The target was a putative toxin-antitoxin system toxin component of the PIN family.

Target sequence: MTLRALCDTNVLVSAFIAGGPPSRVIESSIEGRVELVLADPVLGELERVLNLKLGFEPERVRNITALLINISVAQIGAPTQPVEAITGDLDDDVVLACGVNAGVHVIVSGDRRHMLPVREHSGIRIISPQALLAELLGEQ

Starting minibinder sequence: DEEESEDEKNKEASELLEKILNNLKKIRKKKEEEDSDDDDDDDDVLINLYRAVARLIFRFFILVFNFQ

Structure prediction before any mutation:
């Protein structure tokens, strides 16, 4: 069974800018060891961060999002139902809802304040990039 | 300005690589739709080529972003 994973915005940014475990998660997705799911709200925030905070030109932003979409197995839209208040952060609650609607096994986040403390929601585990990589290595 | 010239080369390389990646994905999708019981070796070659190109693009983006 191949895990389906939804990455939050910071994991996706870190994959291109900082490297390390977030980059290795994206490489694992390319290799087919984990199935990447993208949420439209996360992609929208990613575009804004890359353009407005990091100063990337729109073409570079498009290249990044086009690659992510290409390697992903599914893209899920914003929730149409009211979002449950779980994490204490409205944007993180939207990410959880996207994960539920897409039927992912894990949500990958480095957010120790709002996301990681949840641990599990509706059968979806919230884990760090390092924890995901350790789990993939154990699945020989 | 030399930086502008190098930036144009990176844009052209990115567009070419993306086009190649999209074409590989389309070829794989067409083959799956034909529902062929033919040769699994062709499927292995295509997926491996797709993965190689995707890794190249990903690493190219990291290199460009960290060395501009």
């Amino acid at each position: 069974m191949t895990l389906r994973a939804l990455c939050d915005t910071n994991v996706l940014v870190s994959a291109f800018i900082a490297g390390g475990p977030p980059s290795r998660v994206i490489e694992s997705s390319i290799e087919g060891r984990v199935e990447l799911v993208l949420a439209d709200p996360v992609l929208g925030e990613l575009e804004r961060v890359l353009n407005l905070k990091l100063g990337f030109e729109p073409e570079r932003v498009r290249n990044i999002t086009a690659l992510l979409i290409n390697i992903s197995v599914a893209q899920i839209g914003a929730p149409t139902q009211p979002v449950e208040a779980i994490t204490g952060d409205l944007d993180d609650d939207v990410v959880l809802a996207c994960g539920v609607n897409a039927g992912v096994h894990v949500i990958v986040s480095g957010d120790r304040r709002h996301m990681l403390p949840v641990r599990e929601h509706s059968g979806i585990r919230i884990i760090s990039p390092q924890a995901l990589l350790a789990e993939l290595l154990g699945e020989q | 300005d030399e930086e502008e010239s190098e930036d144009e080369k990176n844009k052209e390389a990115s567009e070419l690589l993306e086009k190649i990646l999209n074409n590989l994905k389309k070829i794989r999708k067409k083959k799956e739709e034909e529902d062929s019981d033919d040769d699994d070796d062709d499927d292995d070659v295509l997926i491996n080529l797709y993965r190689a190109v995707a890794r190249l693009i990903f690493r190219f983006f990291i290199l460009v972003f960290n060395f501009q």

All structures and binding outcomes described here were predicted by computer, not measured.

The first mutant carried N22T, in the binder's first helix, where N22 had formed a hydrogen bond with target N70. Predicted binding was essentially unchanged, and the starting design remained the current lead. T22 also bonded to N70, suggesting that either small polar side chain could serve here. Elsewhere, binder D7 lost its salt bridge to target R60 and binder R55 its contact with target I30, at no evident cost.

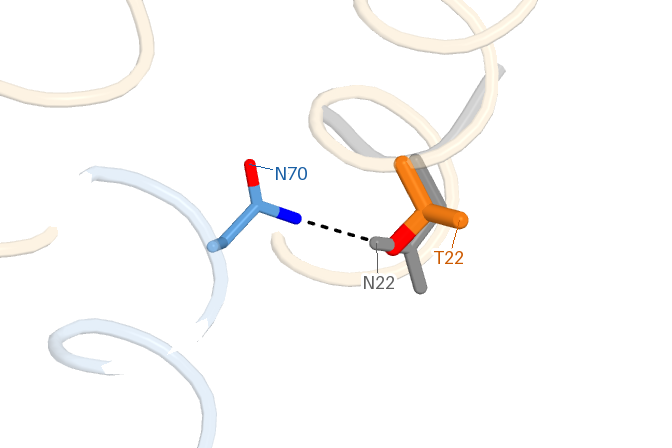
N22T beside target N70, with the old side chain in gray, the new one in orange and the target residue in blue. Throughout, dashed lines are the polar contacts of just the one model drawn; the text counts only contacts that most of the models share.

The next mutant combined L21W in the first helix with R51K in the second. L21 had rested against target N70, while R51 had lain against target I30 and E31 and hydrogen-bonded to their backbone. Predicted binding was reduced, and the pair was dropped. The complex could not be modelled reliably, so the cause stayed open: tryptophan may have been too bulky, or lysine may have failed to reproduce arginine's hydrogen bonds.

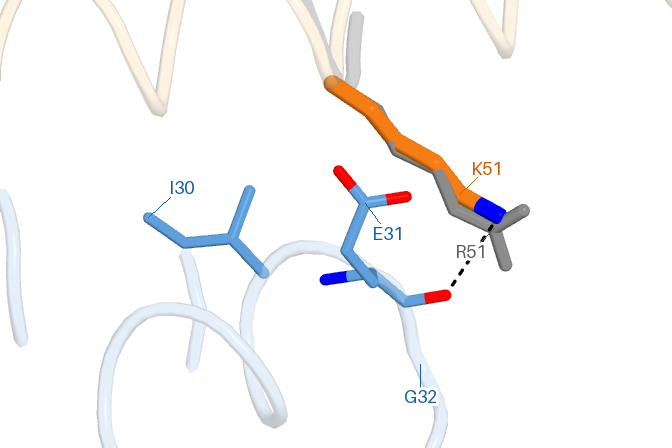
R51K with target I30, E31 and G32.

A54K replaced an alanine of the binder's second helix that sat against target I30. This mutation greatly reduced predicted binding and was discarded. No dependable bound structure emerged, but a long, charged side chain probably could not fit where a methyl group had met a hydrophobic surface.

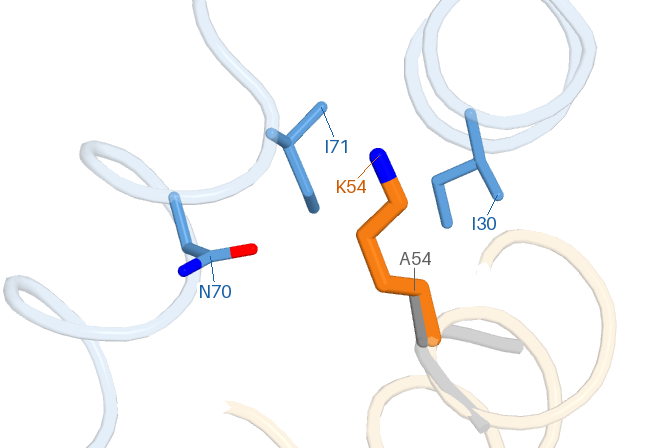
A54K with target I30, N70 and I71.

K11E and L16A were made together in the first helix. K11 had leaned on target E59 and formed a salt bridge with it, whereas L16 had no consistent partner on the target. With predicted binding about the same, neither mutation was kept. E11 only grazed E59, and binder F65 lost its contact with target I64. The original salt bridge may have been worth little, as is common for charge pairs exposed to water.

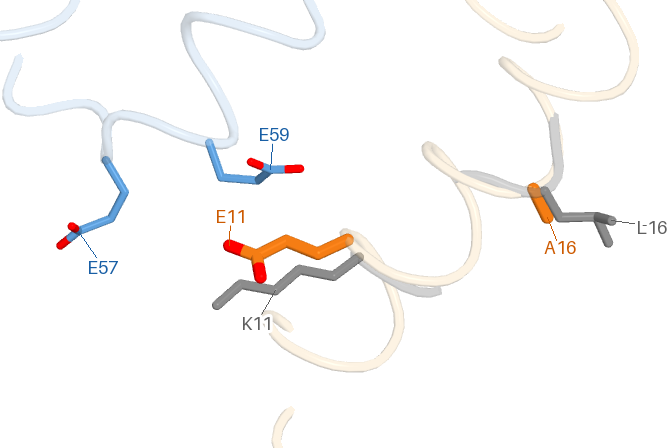
K11E and L16A, shown with target E57 and E59.

Another mutant paired E15Q with F61P. Binder E15 had sat near the similarly charged target E59, and F61, in the second helix, had nestled among target F16, N63, I64 and L67. Predicted binding fell sharply, and the current lead stood. There was no trustworthy model of the complex. Proline was the likelier culprit, since it removes the aromatic ring and tends to break helices, although the two mutations were not tested separately.

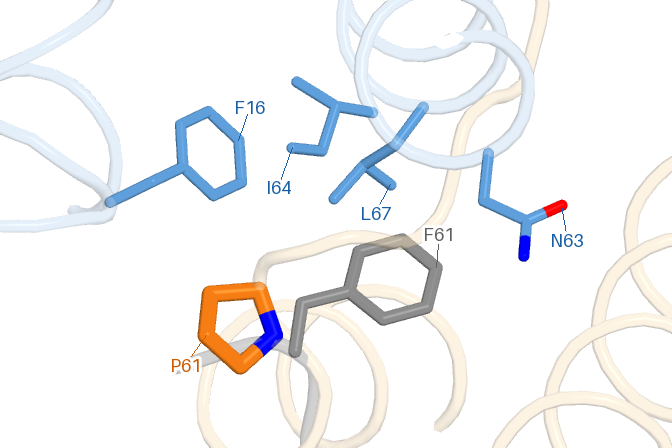
F61P laid onto the earlier design's pose, with target F16, N63, I64 and L67.

E18I and K19A changed neighbouring residues of the first helix. E18 had formed a salt bridge with target R62, while K19 had made no lasting contact. Predicted binding was greatly improved, and this mutant became the current lead. I18 settled against target A66 and L67. Binder K25 also gained contact with target N70 and a hydrogen bond to the backbone of S72, while binder R55 left target I30. Covering more hydrophobic surface plausibly outweighed the lost salt bridge, though the helix-favoring A19 may have contributed.

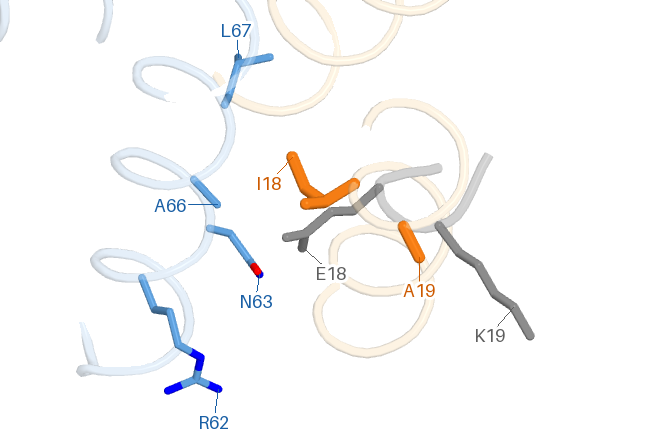
E18I and K19A, shown with target R62, N63, A66 and L67.

F65W enlarged an aromatic residue near the end of the second helix, which in the current lead touched target F56, R60 and I64. The mutation reduced predicted binding and was not retained. W65 kept those partners and also reached target F16 and I17, but binder N66 lost a hydrogen bond to the backbone of F16. The larger ring may have nudged the helix end out of place, so touching more residues did not mean fitting better.

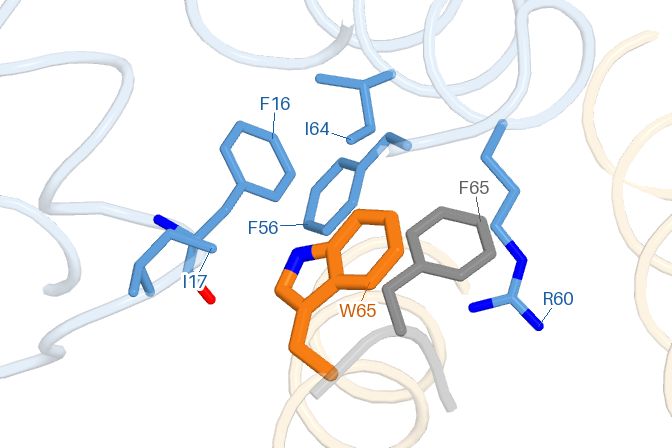
F65W among target F16, I17, F56, R60 and I64.

S14W and R55W put a tryptophan into each helix. S14 had lain against target N63, and R55 had formed a salt bridge with target E31. A large reduction in predicted binding ruled the pair out. The binder could not be placed with confidence, leaving crowding at either site and loss of the charge pair as possible explanations.

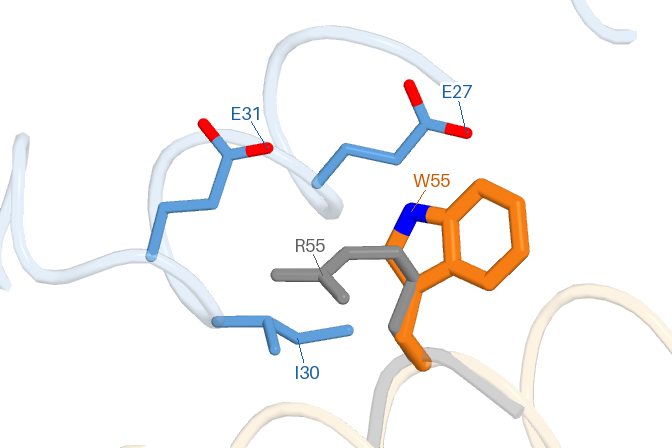
R55W with target E27, I30 and E31.

L21Q and F58H made two hydrophobic binder positions more polar. L21 had touched target N70, while F58 had been surrounded by target A15, F16, S23, I26, E27, I30 and L67. Predicted binding was greatly reduced, and the current lead was kept. No reliable arrangement of the chains was found. Histidine was probably a poor substitute in the largely nonpolar pocket around F58, but L21Q could have shared the blame.

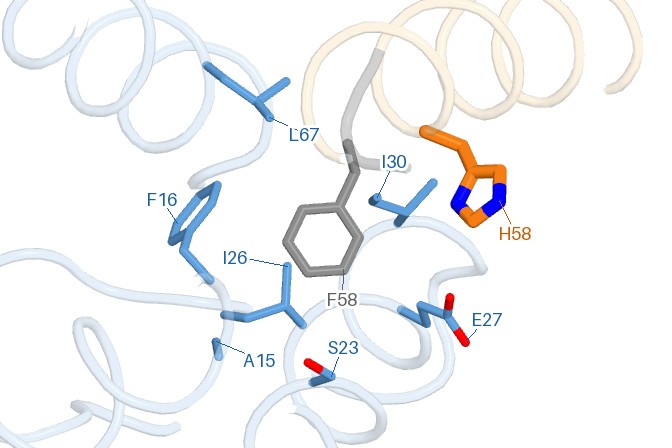
F58H laid onto the earlier design's pose, with target A15, F16, S23, I26, E27, I30 and L67.

R51N and R55K replaced two arginines of the second helix. R51 had contacted target I30 and E31 and bonded to their backbone, and R55 had paired with the charge of E31. This mutant had reduced predicted binding and was set aside. K55 preserved the salt bridge and lay against I30 and E31, but N51 scarcely reached them, and binder N66 lost its bond to target F16. Together with the earlier mutant containing R51K, this suggested a need for arginine's reach and hydrogen bonding at position 51, though neither mutant isolated it.

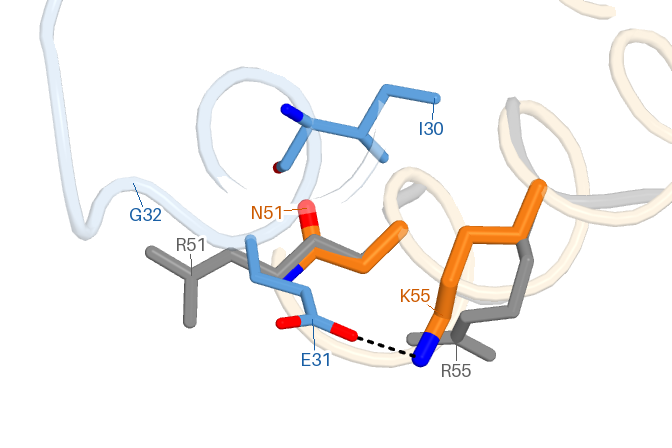
R51N and R55K with target I30, E31 and G32.

F65I returned to the binder phenylalanine that touched target F56, R60 and I64. Predicted binding improved, and the mutation was carried into the current lead. I65 contacted target F16, F56 and I64, and the neighbouring binder N66 kept its hydrogen bond. Given the result with tryptophan, this hydrophobic patch seemed to accommodate a compact, branched side chain better than an aromatic ring.

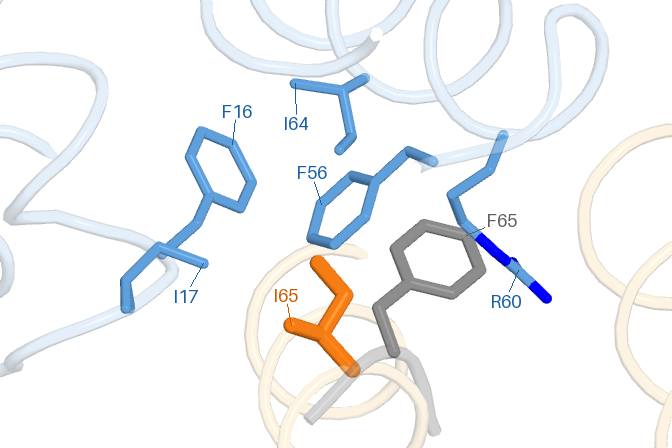
F65I among target F16, I17, F56, R60 and I64.

K11E then reappeared, this time with R28L. In the current lead, binder K11 formed a salt bridge with target E57, and binder R28 had no regular target contact. The pair improved predicted binding and became the current lead. E11 now lay against target E59 and R60, formed a salt bridge with R60, and hydrogen-bonded to N63 through both backbone and side chain. L28 stayed off the interface. The new polar network was a plausible cause, but K11E had brought no gain alongside L16A in the starting design, so the intervening mutations or its partner mutation may have mattered.

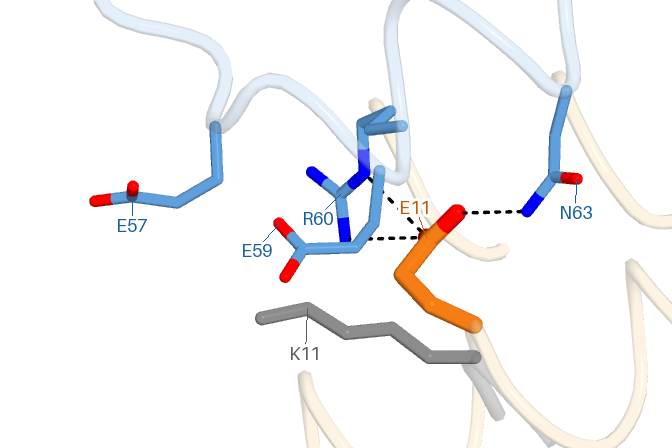
K11E with target E57, E59, R60 and N63.

E15N and K29D altered a binder residue that only brushed target N63 and another with no persistent contact, respectively. Predicted binding stayed about level, and the current lead did not change. N15 made hydrogen bonds to target E59 and N63, while binder E11 lost its backbone bond to N63. One set of polar interactions may simply have been traded for another.

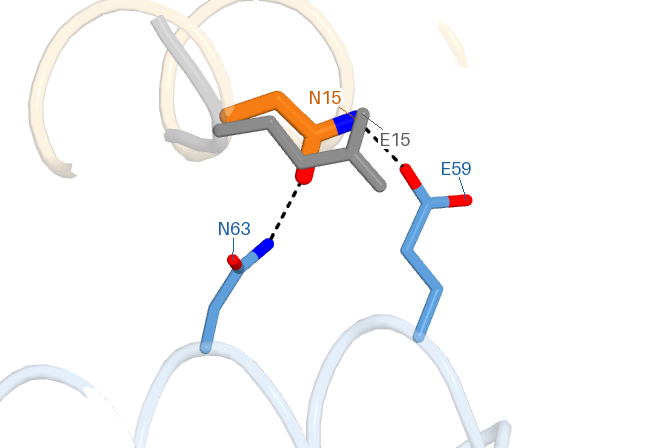
E15N with target E59 and N63.

K29D was also tested alone, reversing the charge of a binder residue that did not engage the target. It left predicted binding essentially unchanged and was not adopted. D29 found no target partner either, consistent with a position outside the interface.

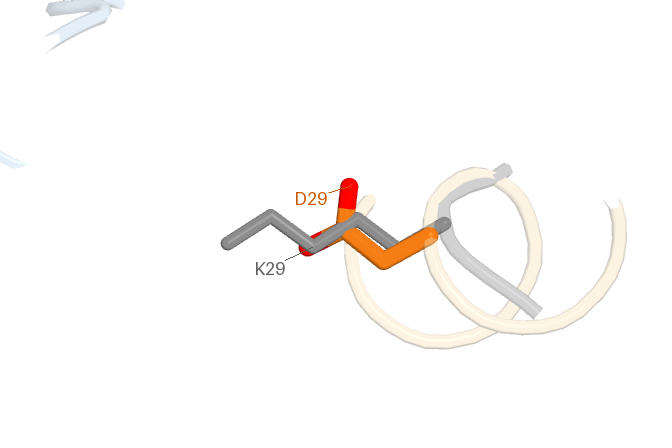
K29D, with no target residue near enough to be drawn.

I47L and L63M were conservative mutations in the second helix, at positions lacking stable contact with the target. Predicted binding was again about the same, so the current lead remained. Neither new side chain engaged the target, and their similar size and hydrophobicity probably left the binder's structure intact.

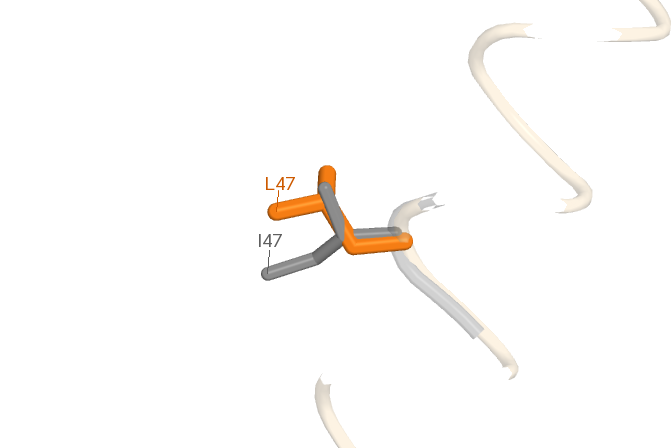
I47L, with no target residue close enough to show.

Y50V replaced a second-helix tyrosine that had hydrogen-bonded to both the backbone and the side chain of target N70. Predicted binding was greatly reduced, and the mutant was rejected. V50 made no consistent target contact, and the binder appeared to shift: its I18, L21 and K25 gained contacts with target N63, I30 and I71, respectively, while its D7 and E11 lost their salt bridges to target R60. The tyrosine may therefore have helped set the position of the whole binder.

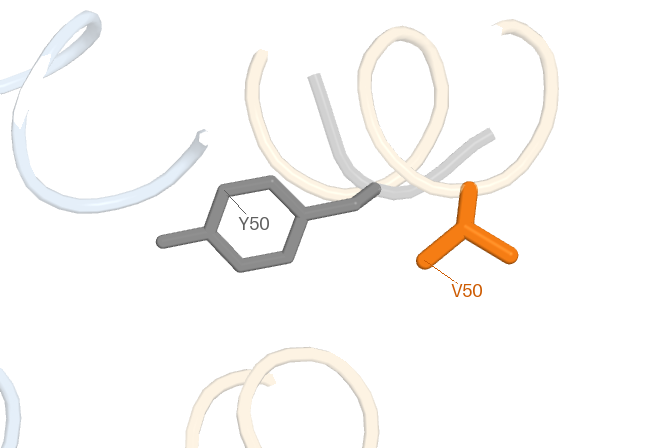
Y50V, with the old binder laid onto the new pose and no target residue near enough to be drawn.

I65E introduced a negative charge where the current lead's isoleucine rested on target F16 and F56. Predicted binding dropped steeply, so isoleucine stayed. E65 touched target I17 and F56 and formed a salt bridge with R60, which also gained a hydrogen bond involving the backbone at binder F61. However, binder D7 and E11 lost their bridges to R60, and binder N66 lost its bond to F16. Glutamate seemingly drew R60 away from its existing partners while putting a charge on a hydrophobic patch.

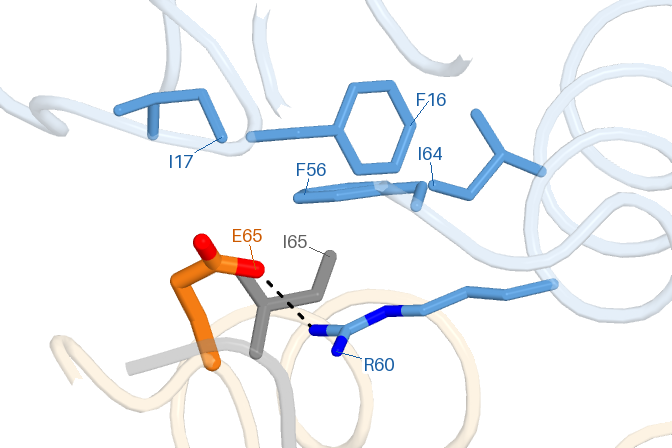
I65E among target F16, I17, F56, R60 and I64.

K25R and Y50F changed two binder residues around target N70. K25 had lain against N70 and bonded to the backbone of N70 and S72, while Y50 had supplied its own hydrogen bonds to N70. Predicted binding was effectively unchanged, and the pair was not kept. F50 only skimmed N70, whereas R25 retained the lysine's contacts and added a bond to the backbone of target I69. Binder E11 lost its backbone bond to target N63. Set beside Y50V, this suggested that the ring mattered more than the hydroxyl, although R25 may have compensated for a loss.

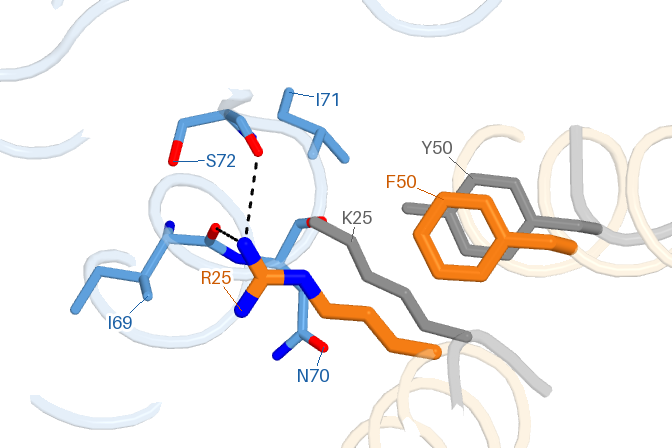
K25R and Y50F with target I69, N70, I71 and S72.

The best design overall carried K11E, E18I, K19A, R28L and F65I. Its predicted binding was greatly improved over the start, and its interface was modelled with confidence.

Final sequence: DEEESEDEKNEEASELLIAILNNLKKILKKKEEEDSDDDDDDDDVLINLYRAVARLIFRFFILVINFQ

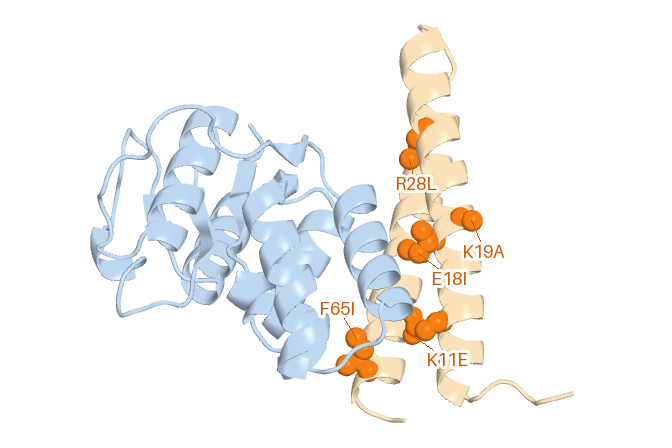
The whole final complex, with the target in pale blue, the binder in pale orange and side chains that differ from the start as orange spheres.

Taken together, the predictions favored a binder that covered the target's hydrophobic surface with closely fitting nonpolar side chains. Binder F58 and F61 sat at the centre, both touching target F16 and L67, with I57 also on L67 and a small A54 against target I30. The favored design extended this core with isoleucine at binder position 18, against target A66 and L67. At position 65, facing target F16 and F56, isoleucine did better than phenylalanine, tryptophan or glutamate.

Around that core, the predictions favored keeping an aromatic ring at binder position 50 and probably arginine at 51, beside target I30 and E31. Asparagine or threonine at binder position 22 and lysine or arginine at 25 supplied hydrogen bonds around target N70. Charges in the best design were complementary, with binder D7 and E11 facing target R60, and binder R55 and R59 facing target E31 and E27. The predictions argued against a long, charged residue at 54, extra bulk or negative charge at 65, and valine at 50. Less directly, the paired mutations warned against proline at 61, a polar residue at 58, and tryptophan at 14, 21 or 55. Mutants confined to positions away from the interface left predicted binding unchanged.